User: Which surface of UPF0225 protein DZG00_07245, from Actinomycetes, does this minibinder cover?

Target: MTRLTPAAPWSTPDDDAWCPCTSGDPYGACCGPLHRGDARAPTAERLMRSRFAAYSRGDAAYLARSWHPSTRPEEIELDASVRWFRLTIHRTSLGGLDDATGVVDFEAAFRQGGERGSQREASRFVRHAGSWTYLDAL

Starting binder: DLEGKFTDAEKAELVAAFEEAKKNPSLRFDLRRAYRRLAKKRGVRDMDGMQLFSFMSKLQRRRRRRRQ

Here is the predicted structure of the unmutated complex.
């Protein structure tokens, strides 16, 4: 059993605020329902956006439950001093409505201590019990 | 706790790689590779890149406080 130890999210956007995933949609029409458990991500890309938004909100519980059980870390540490502010999806391979697996190649921009940087990753996603989950990084 | 799964020497290795990756982003791969090797050695699961960055950022800060 994977143990969760993270604190509550640092913030919760109003549903009419822009979604932290930087899709250009309001939170309530994008990642909000996924974070609340009211809906499931229909594609690997949508799951990746929801996870980016969860990182930006400090929502470790969502990160844990959207992580495939076989690869989920024992603990999820988040650092409030790292402000994730832009997600760019460079490419996807599979990961669609009818696919069982997918890869999302993305770049996550952050600020910390007055400096900017980014993390680039091609991540594997798979369905687990019908839901898209993050599997691992390539 | 996760930090406690690694020896002091291993943590120092990771922090050094993290510091280099912050100076030169092309060295991000070296940090991830170092983490994966040490995590496998210690029976600790891998992380995604954003989680790894968060973990390393906190680890570096904790170690700086202890050295001061």
């Amino acid at each position: 059993m994977t143990r969760l130890t993270p604190a509550a999210p640092w913030s919760t956007p109003d549903d009419d605020a822009w979604c932290p995933c930087t899709s250009g949609d309001p939170y309530g029409a994008c990642c909000g329902p996924l974070h609340r458990g009211d809906a499931r991500a229909p594609t690997a890309e949508r799951l990746m956006r929801s996870r980016f938004a969860a990182y930006s909100r400090g929502d470790a519980a969502y990160l844990a439950r959207s992580w495939h059980p076989s690869t989920r870390p024992e603990e999820i540490e988040l650092d409030a001093s790292v402000r994730w502010f832009r997600l760019t999806i460079h490419r996807t391979s599979l990961g669609g409505l009818d696919d069982a697996t997918g890869v999302v190649d993305f770049e996550a921009a952050f600020r910390q201590g007055g400096e900017r940087g980014s993390q680039r990753e091609a991540s594997r996603f798979v369905r687990h019990a019908g839901s898209w989950t993050y599997l691992d990084a390539l | 706790d996760l930090e406690g799964k690694f020896t002091d020497a291993e943590k120092a290795e990771l922090v050094a790689a993290f510091e280099e990756a912050k100076k030169n982003p092309s060295l991000r791969f070296d940090l991830r590779r170092a983490y994966r090797r040490l995590a496998k050695k210690r029976g600790v699961r891998d992380m995604d890149g954003m989680q790894l960055f968060s973990f390393m950022s906190k680890l570096q800060r904790r170690r700086r406080r202890r050295r001061q």

Model: It covers a hydrophobic patch around F52, Y55 and W84, bordered by charged residues and the P69 to P73 loop. Names like these denote target residues, while binder residues go by position. Every structure and outcome here is computed by a prediction model, not measured.

User: Imagine a mutant with R to M at position 28, which grazes Q119, and Q to M at position 51, which touches Y55, I76 and E77. How does its affinity compare with the start, our first reference?

Model: Predicted affinity is higher, and it becomes the reference. Position 28 rests on Q119, while 51 trades its hydrogen bond to E77 for contact with W67 and L78. These nonpolar neighbours probably suit methionine better.

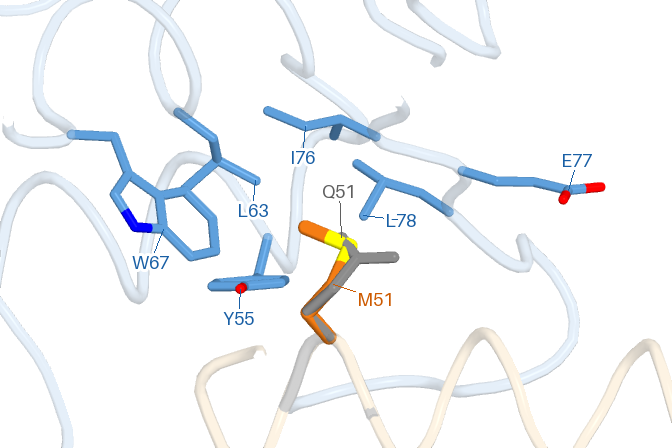
Q to M at position 51 near Y55, W67 and L78, with the old side chain gray, the new orange and target residues blue. The close-ups each come from a single predicted structure, whose polar contacts are dashed; the text follows the consensus of the predictions, so the two can differ.

User: Take K to T at position 22, M to F at 50, M to V at 51 and R to H at 62. Position 22 is free, both methionines touch Y55, and 62 pairs with E77. Is stronger binding likely?

Model: No, it is predicted to be far weaker. Phenylalanine adds M48 and F106, but valine loses I76 and L78, and histidine loses the salt bridge. Those losses may outweigh the gain.

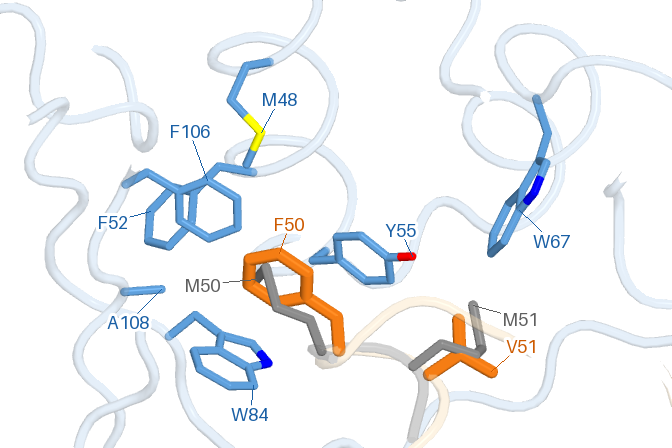
M to F at position 50 and M to V at 51, near Y55 and W84.

User: What happens to the bound state with D to S at position 1, P to Q at 25, M to Q at 28 and M to L at 47? Position 28 rests on Q119, and the others graze E75, S118 and W67, respectively.

Model: It is predicted to be stabilised, making this the reference. Both glutamines hydrogen-bond to the backbone of S118, and leucine meets P73. Amides plausibly suit that strand's available backbone groups, though no edit is isolated.

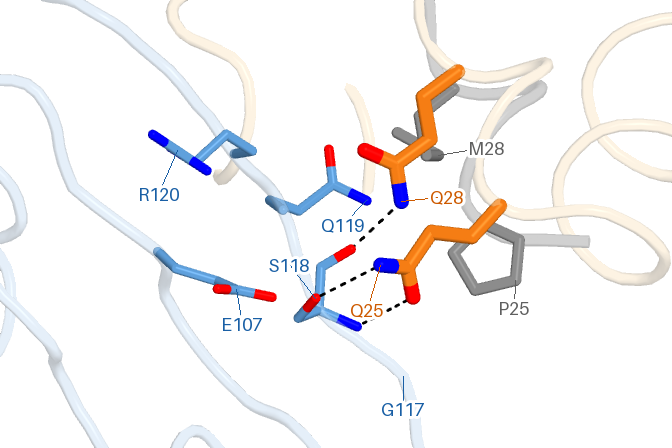
P to Q at position 25 and M to Q at 28, near S118 and Q119.

User: How does affinity compare after D to Q at position 46, M to F at 50, S to T at 54 and R to F at 62? Currently 46 grazes T71, 50 fills the patch, 54 grazes D79 and 62 pairs with E77.

Model: Predicted affinity is much lower. Position 50 again reaches further and threonine meets D79, but 62 loses its salt bridge. That loss, or crowding at 50, could be responsible.

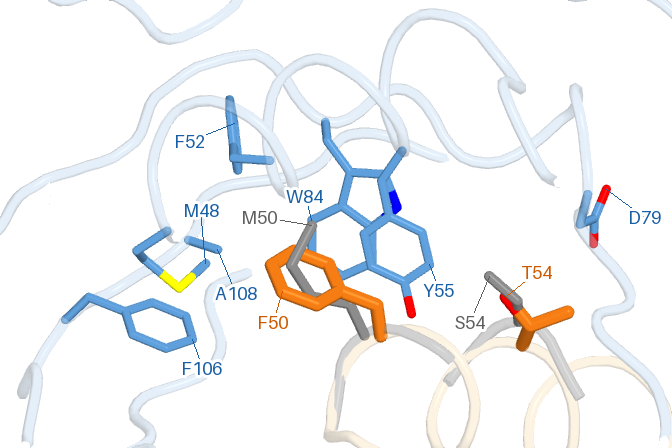
M to F at position 50 and S to T at 54, near W84 and D79.

User: Are Q to Y at position 25, R to S at 45, D to W at 48 and M to W at 51 likely to strengthen binding? The originals contact S118, the loop, R51 and Y55, respectively.

Model: No, far weaker binding is expected. The binder cannot be placed reliably, so its contacts are unknown. Two tryptophans may simply be too bulky.

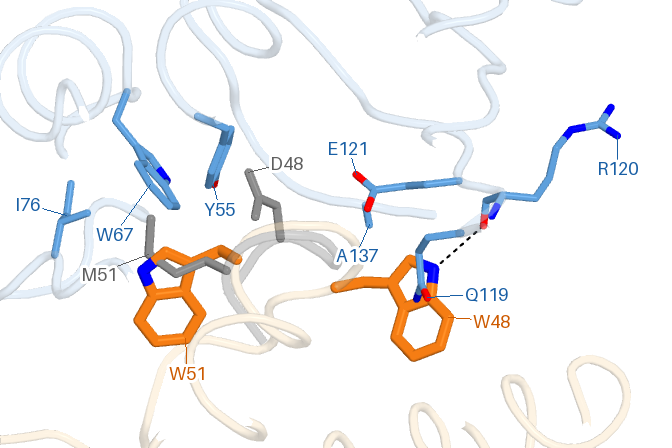
D to W at position 48 and M to W at 51, with Y55, W67 and E121.

User: How do D to V at position 46, which grazes T71, and R to Y at 62, which pairs with E77, affect the bound state?

Model: It is greatly destabilised in the prediction. Valine stays peripheral, tyrosine finds no steady partner, and position 32 also loses its salt bridge to E121. Charge pairing seems important along this acidic rim.

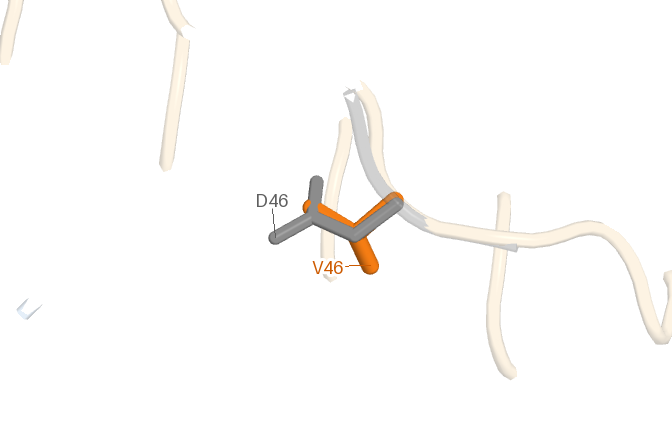
D to V at position 46, with no target residue near enough to draw.

User: Imagine L to Y at position 2, R to V at 36 and R to M at 45. The originals bond to backbone at E75, A137 and the loop. Where does affinity go?

Model: Far down, by prediction. Tyrosine finds P73 and E74, but valine loses A137, and methionine touches the loop without hydrogen bonds. Nonpolar side chains probably cannot replace these arginine donors.

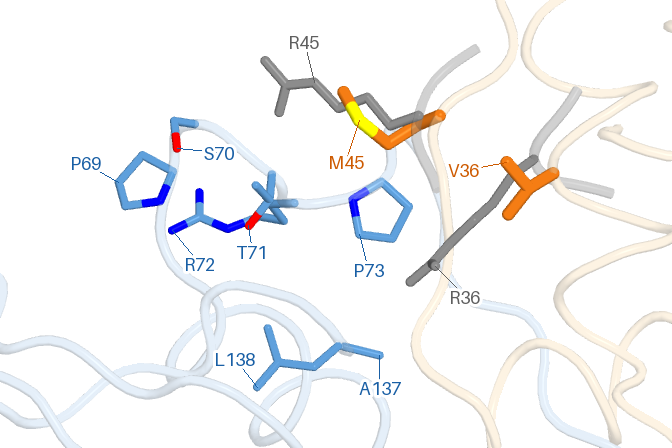
R to V at position 36 and R to M at 45, near A137 and T71.

User: Is binding likely to strengthen with R to K at position 45, M to A at 56 and K to I at 58? Position 45 grips the loop, 56 is free, and 58 pairs with E77.

Model: No, the prediction is roughly neutral, so the reference stays. Lysine keeps a bond to the backbone of S70, perhaps standing in for arginine. Isoleucine lies against E77 and D79 without a salt bridge.

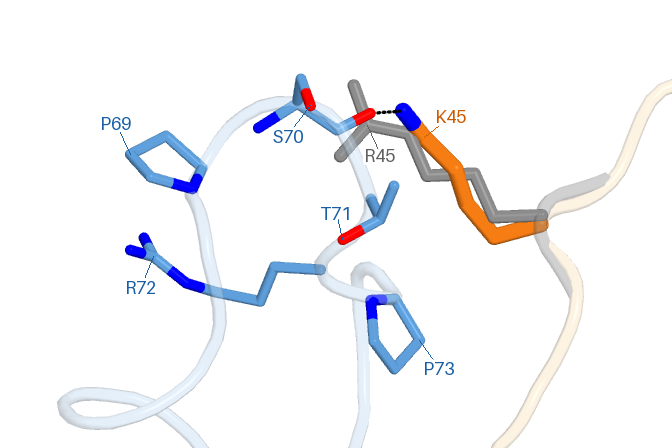
R to K at position 45, beside P69 to P73.

User: How does the bound state respond to G to K at position 49, whose backbone bonds to E121, and F to L at 53, which touches V82, F110 and Q119?

Model: It is modelled as much less stable. Lysine adds a bond to R120, but the aspartate at 48 now sits near E121, and leucine exchanges V82 and Q119 for W84. Charge repulsion and the missing ring may both hurt.

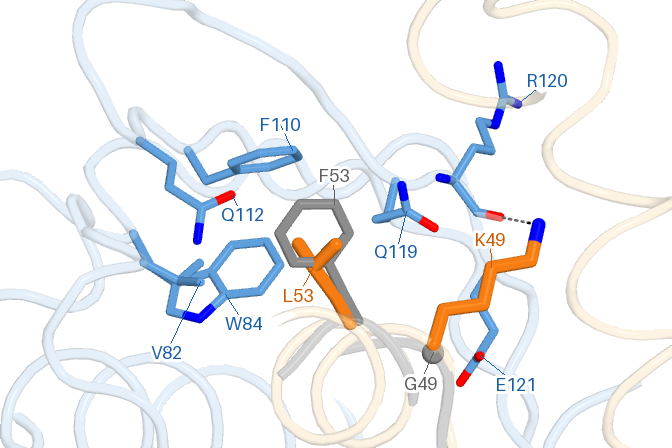
G to K at position 49 and F to L at 53, near E121 and F110.

User: How does affinity compare with E to K at position 20, K to I at 58 and R to E at 63? Only 58 has steady contacts, spanning E77 to D79.

Model: Predicted affinity is higher, and this mutant becomes the reference. Isoleucine lies against E77 and D79, while the other two stay free. The contacts do not explain the gain.

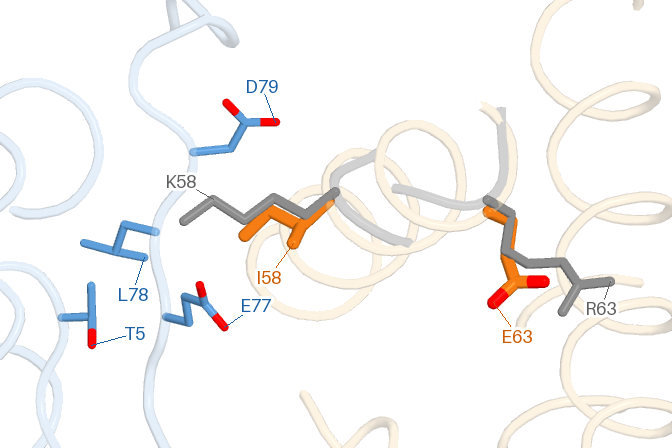
K to I at position 58 and R to E at 63, with E77 and D79.

User: Are S to D at position 1, R to P at 45 and I to K at 58 likely to help? Serine grazes E75, arginine grips the loop, and isoleucine touches E77 and D79.

Model: No, computed binding is far weaker. Lysine regains its salt bridge, but proline touches only P73. Its inability to donate hydrogen bonds is a likely cause.

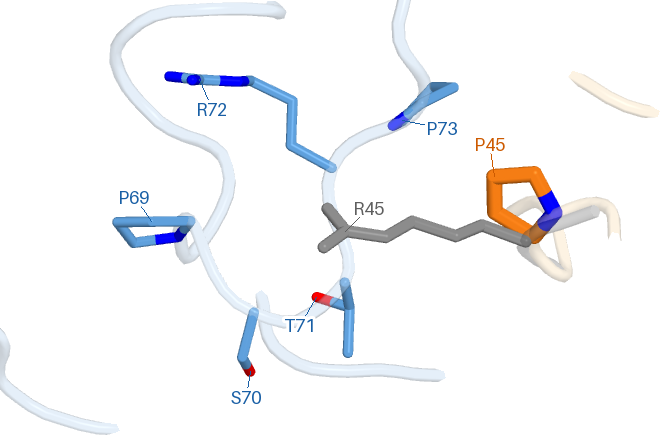
R to P at position 45, beside P69 to P73.

User: What becomes of the bound state with K to L at position 5, Q to L at 28, L to I at 47 and M to G at 50? In order, these graze E74, bond to S118 and R120, touch P73 and fill the patch.

Model: It is predicted to be strongly destabilised. Position 28 swaps its hydrogen bonds for contact with F110, isoleucine keeps P73, and glycine hardly reaches Y55 or W84. Vacating the patch is probably costly.

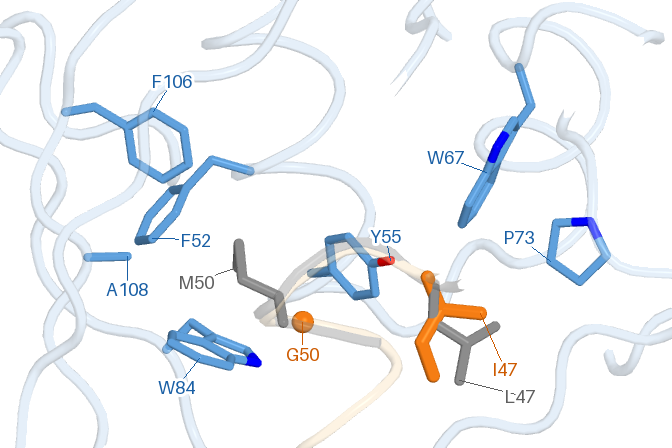
L to I at position 47 and M to G at 50, near P73, Y55 and W84.

User: Imagine Q to L at position 28, R to F at 36 and M to D at 50, whose present partners include S118, A137 and W84, respectively. How does affinity compare?

Model: It is predicted to be much lower, with no dependable binding arrangement. Burying a charge among aromatic rings would be unfavourable, as might losing two hydrogen-bonding side chains.

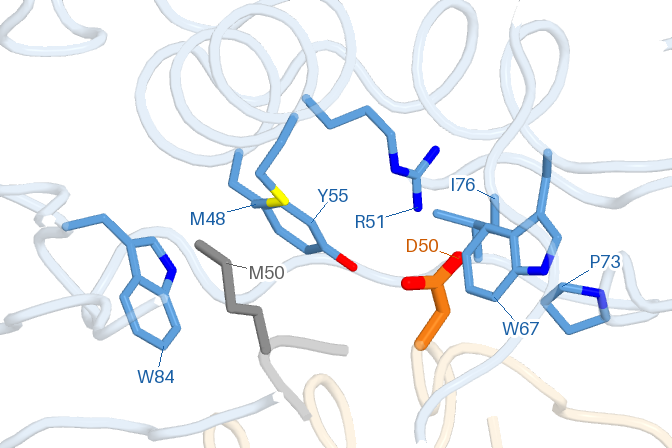
M to D at position 50, overlaid on the reference's pose, with R51, Y55 and W84.

User: Is stronger binding likely from D to E at position 48, which bonds to R51 and Y55, with M to G at 50, in the patch?

Model: No, expect it to be far weaker. Glutamate keeps both bonds but approaches the like-charged E121, while glycine again empties the patch. Either could contribute.

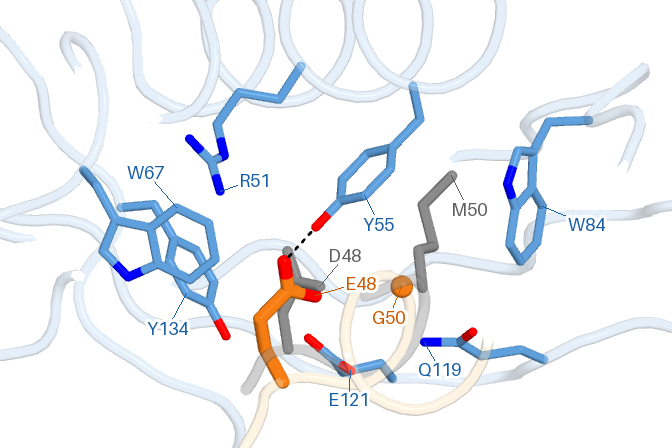
D to E at position 48 and M to G at 50, near R51, Y55 and E121.

User: How do L to E at position 2, R to K at 32 and D to P at 46 affect the bound state? The originals bond to E75, pair with E121 and graze T71, respectively.

Model: Its modelled stability drops sharply. Positions 2 and 32 keep their bonds, so local contacts explain little. Proline loses touch with the target and may distort the binder's loop.

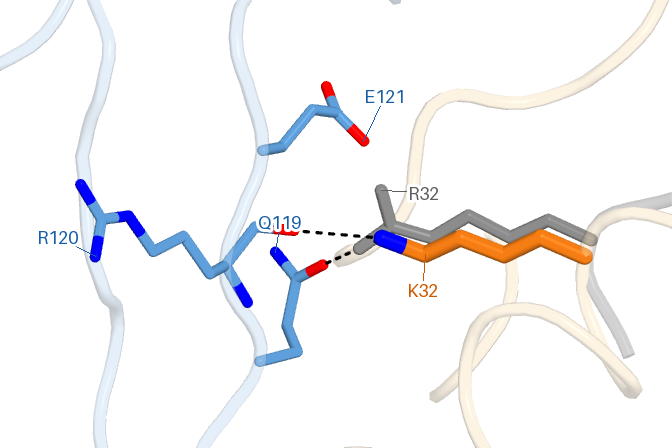
R to K at position 32, beside Q119 to E121.

User: How does affinity compare after R to Q at position 32 and D to L at 48, which pair with E121 and R51?

Model: Predicted affinity is far lower. Glutamine only brushes E121, and leucine has no steady partner. Removing both salt bridges probably accounts for it.

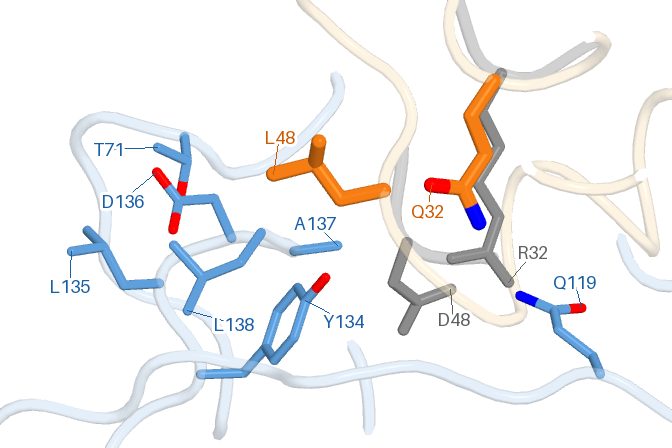
R to Q at position 32 and D to L at 48, with Q119 and Y134.

User: Is binding likely to strengthen with S to N at position 1, L to H at 2, R to Y at 32 and M to Y at 51? The first two adjoin E75, 32 pairs with E121, and 51 touches Y55, W67, I76 and L78.

Model: No, it is predicted to weaken greatly. Position 51 adds P73 and bonds to the backbone of E75 and E77, but the other three disengage, which may outweigh that.

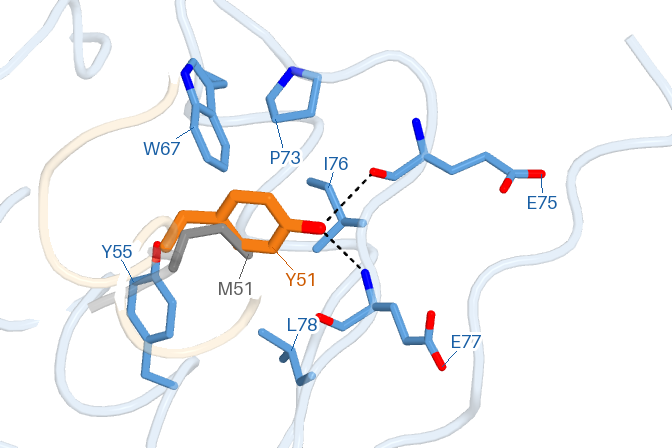
M to Y at position 51, near Y55, W67 and E75.

User: Which design fares best overall, and what does this target want?

Model: The current reference, predicted to bind far better than the start: SLEGKFTDAEKAELVAAFEKAKKNQSLQFDLRRAYRRLAKKRGVRDLDGMMLFSFMSILQRRERRRRQ

It carries serine at position 1, lysine at 20, glutamines at 25 and 28, leucine at 47, methionine at 51, isoleucine at 58 and glutamate at 63.

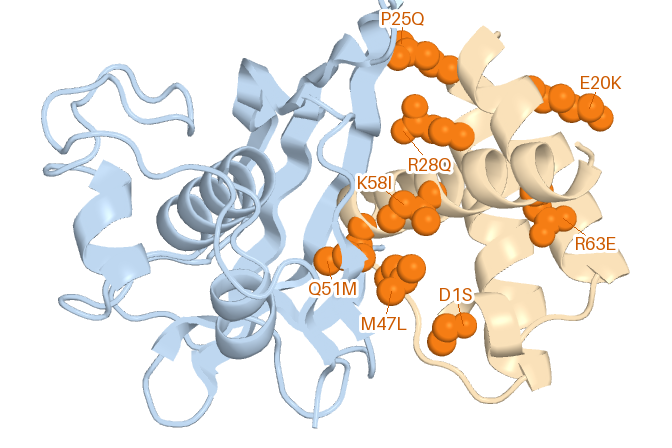
The final complex, with the target pale blue, the binder pale orange and side chains that differ from the start as orange spheres.

Because the edits come in groups, individual roles are inferred. The predictions favor a hydrophobic centre, with methionines at 50 and 51 and phenylalanine at 53, next to glycine at 49. Around it, they favor side chains that hydrogen-bond to target backbone: glutamines at 25 and 28, and arginines at 36 and 45, with lysine apparently tolerated at 45. They also favor complementary charges, with aspartate at 48 facing R51, and arginines at 32 and 62 facing E121 and E77. They disfavor mutants that empty, enlarge or charge position 50, remove the donor at 45, or break those salt bridges.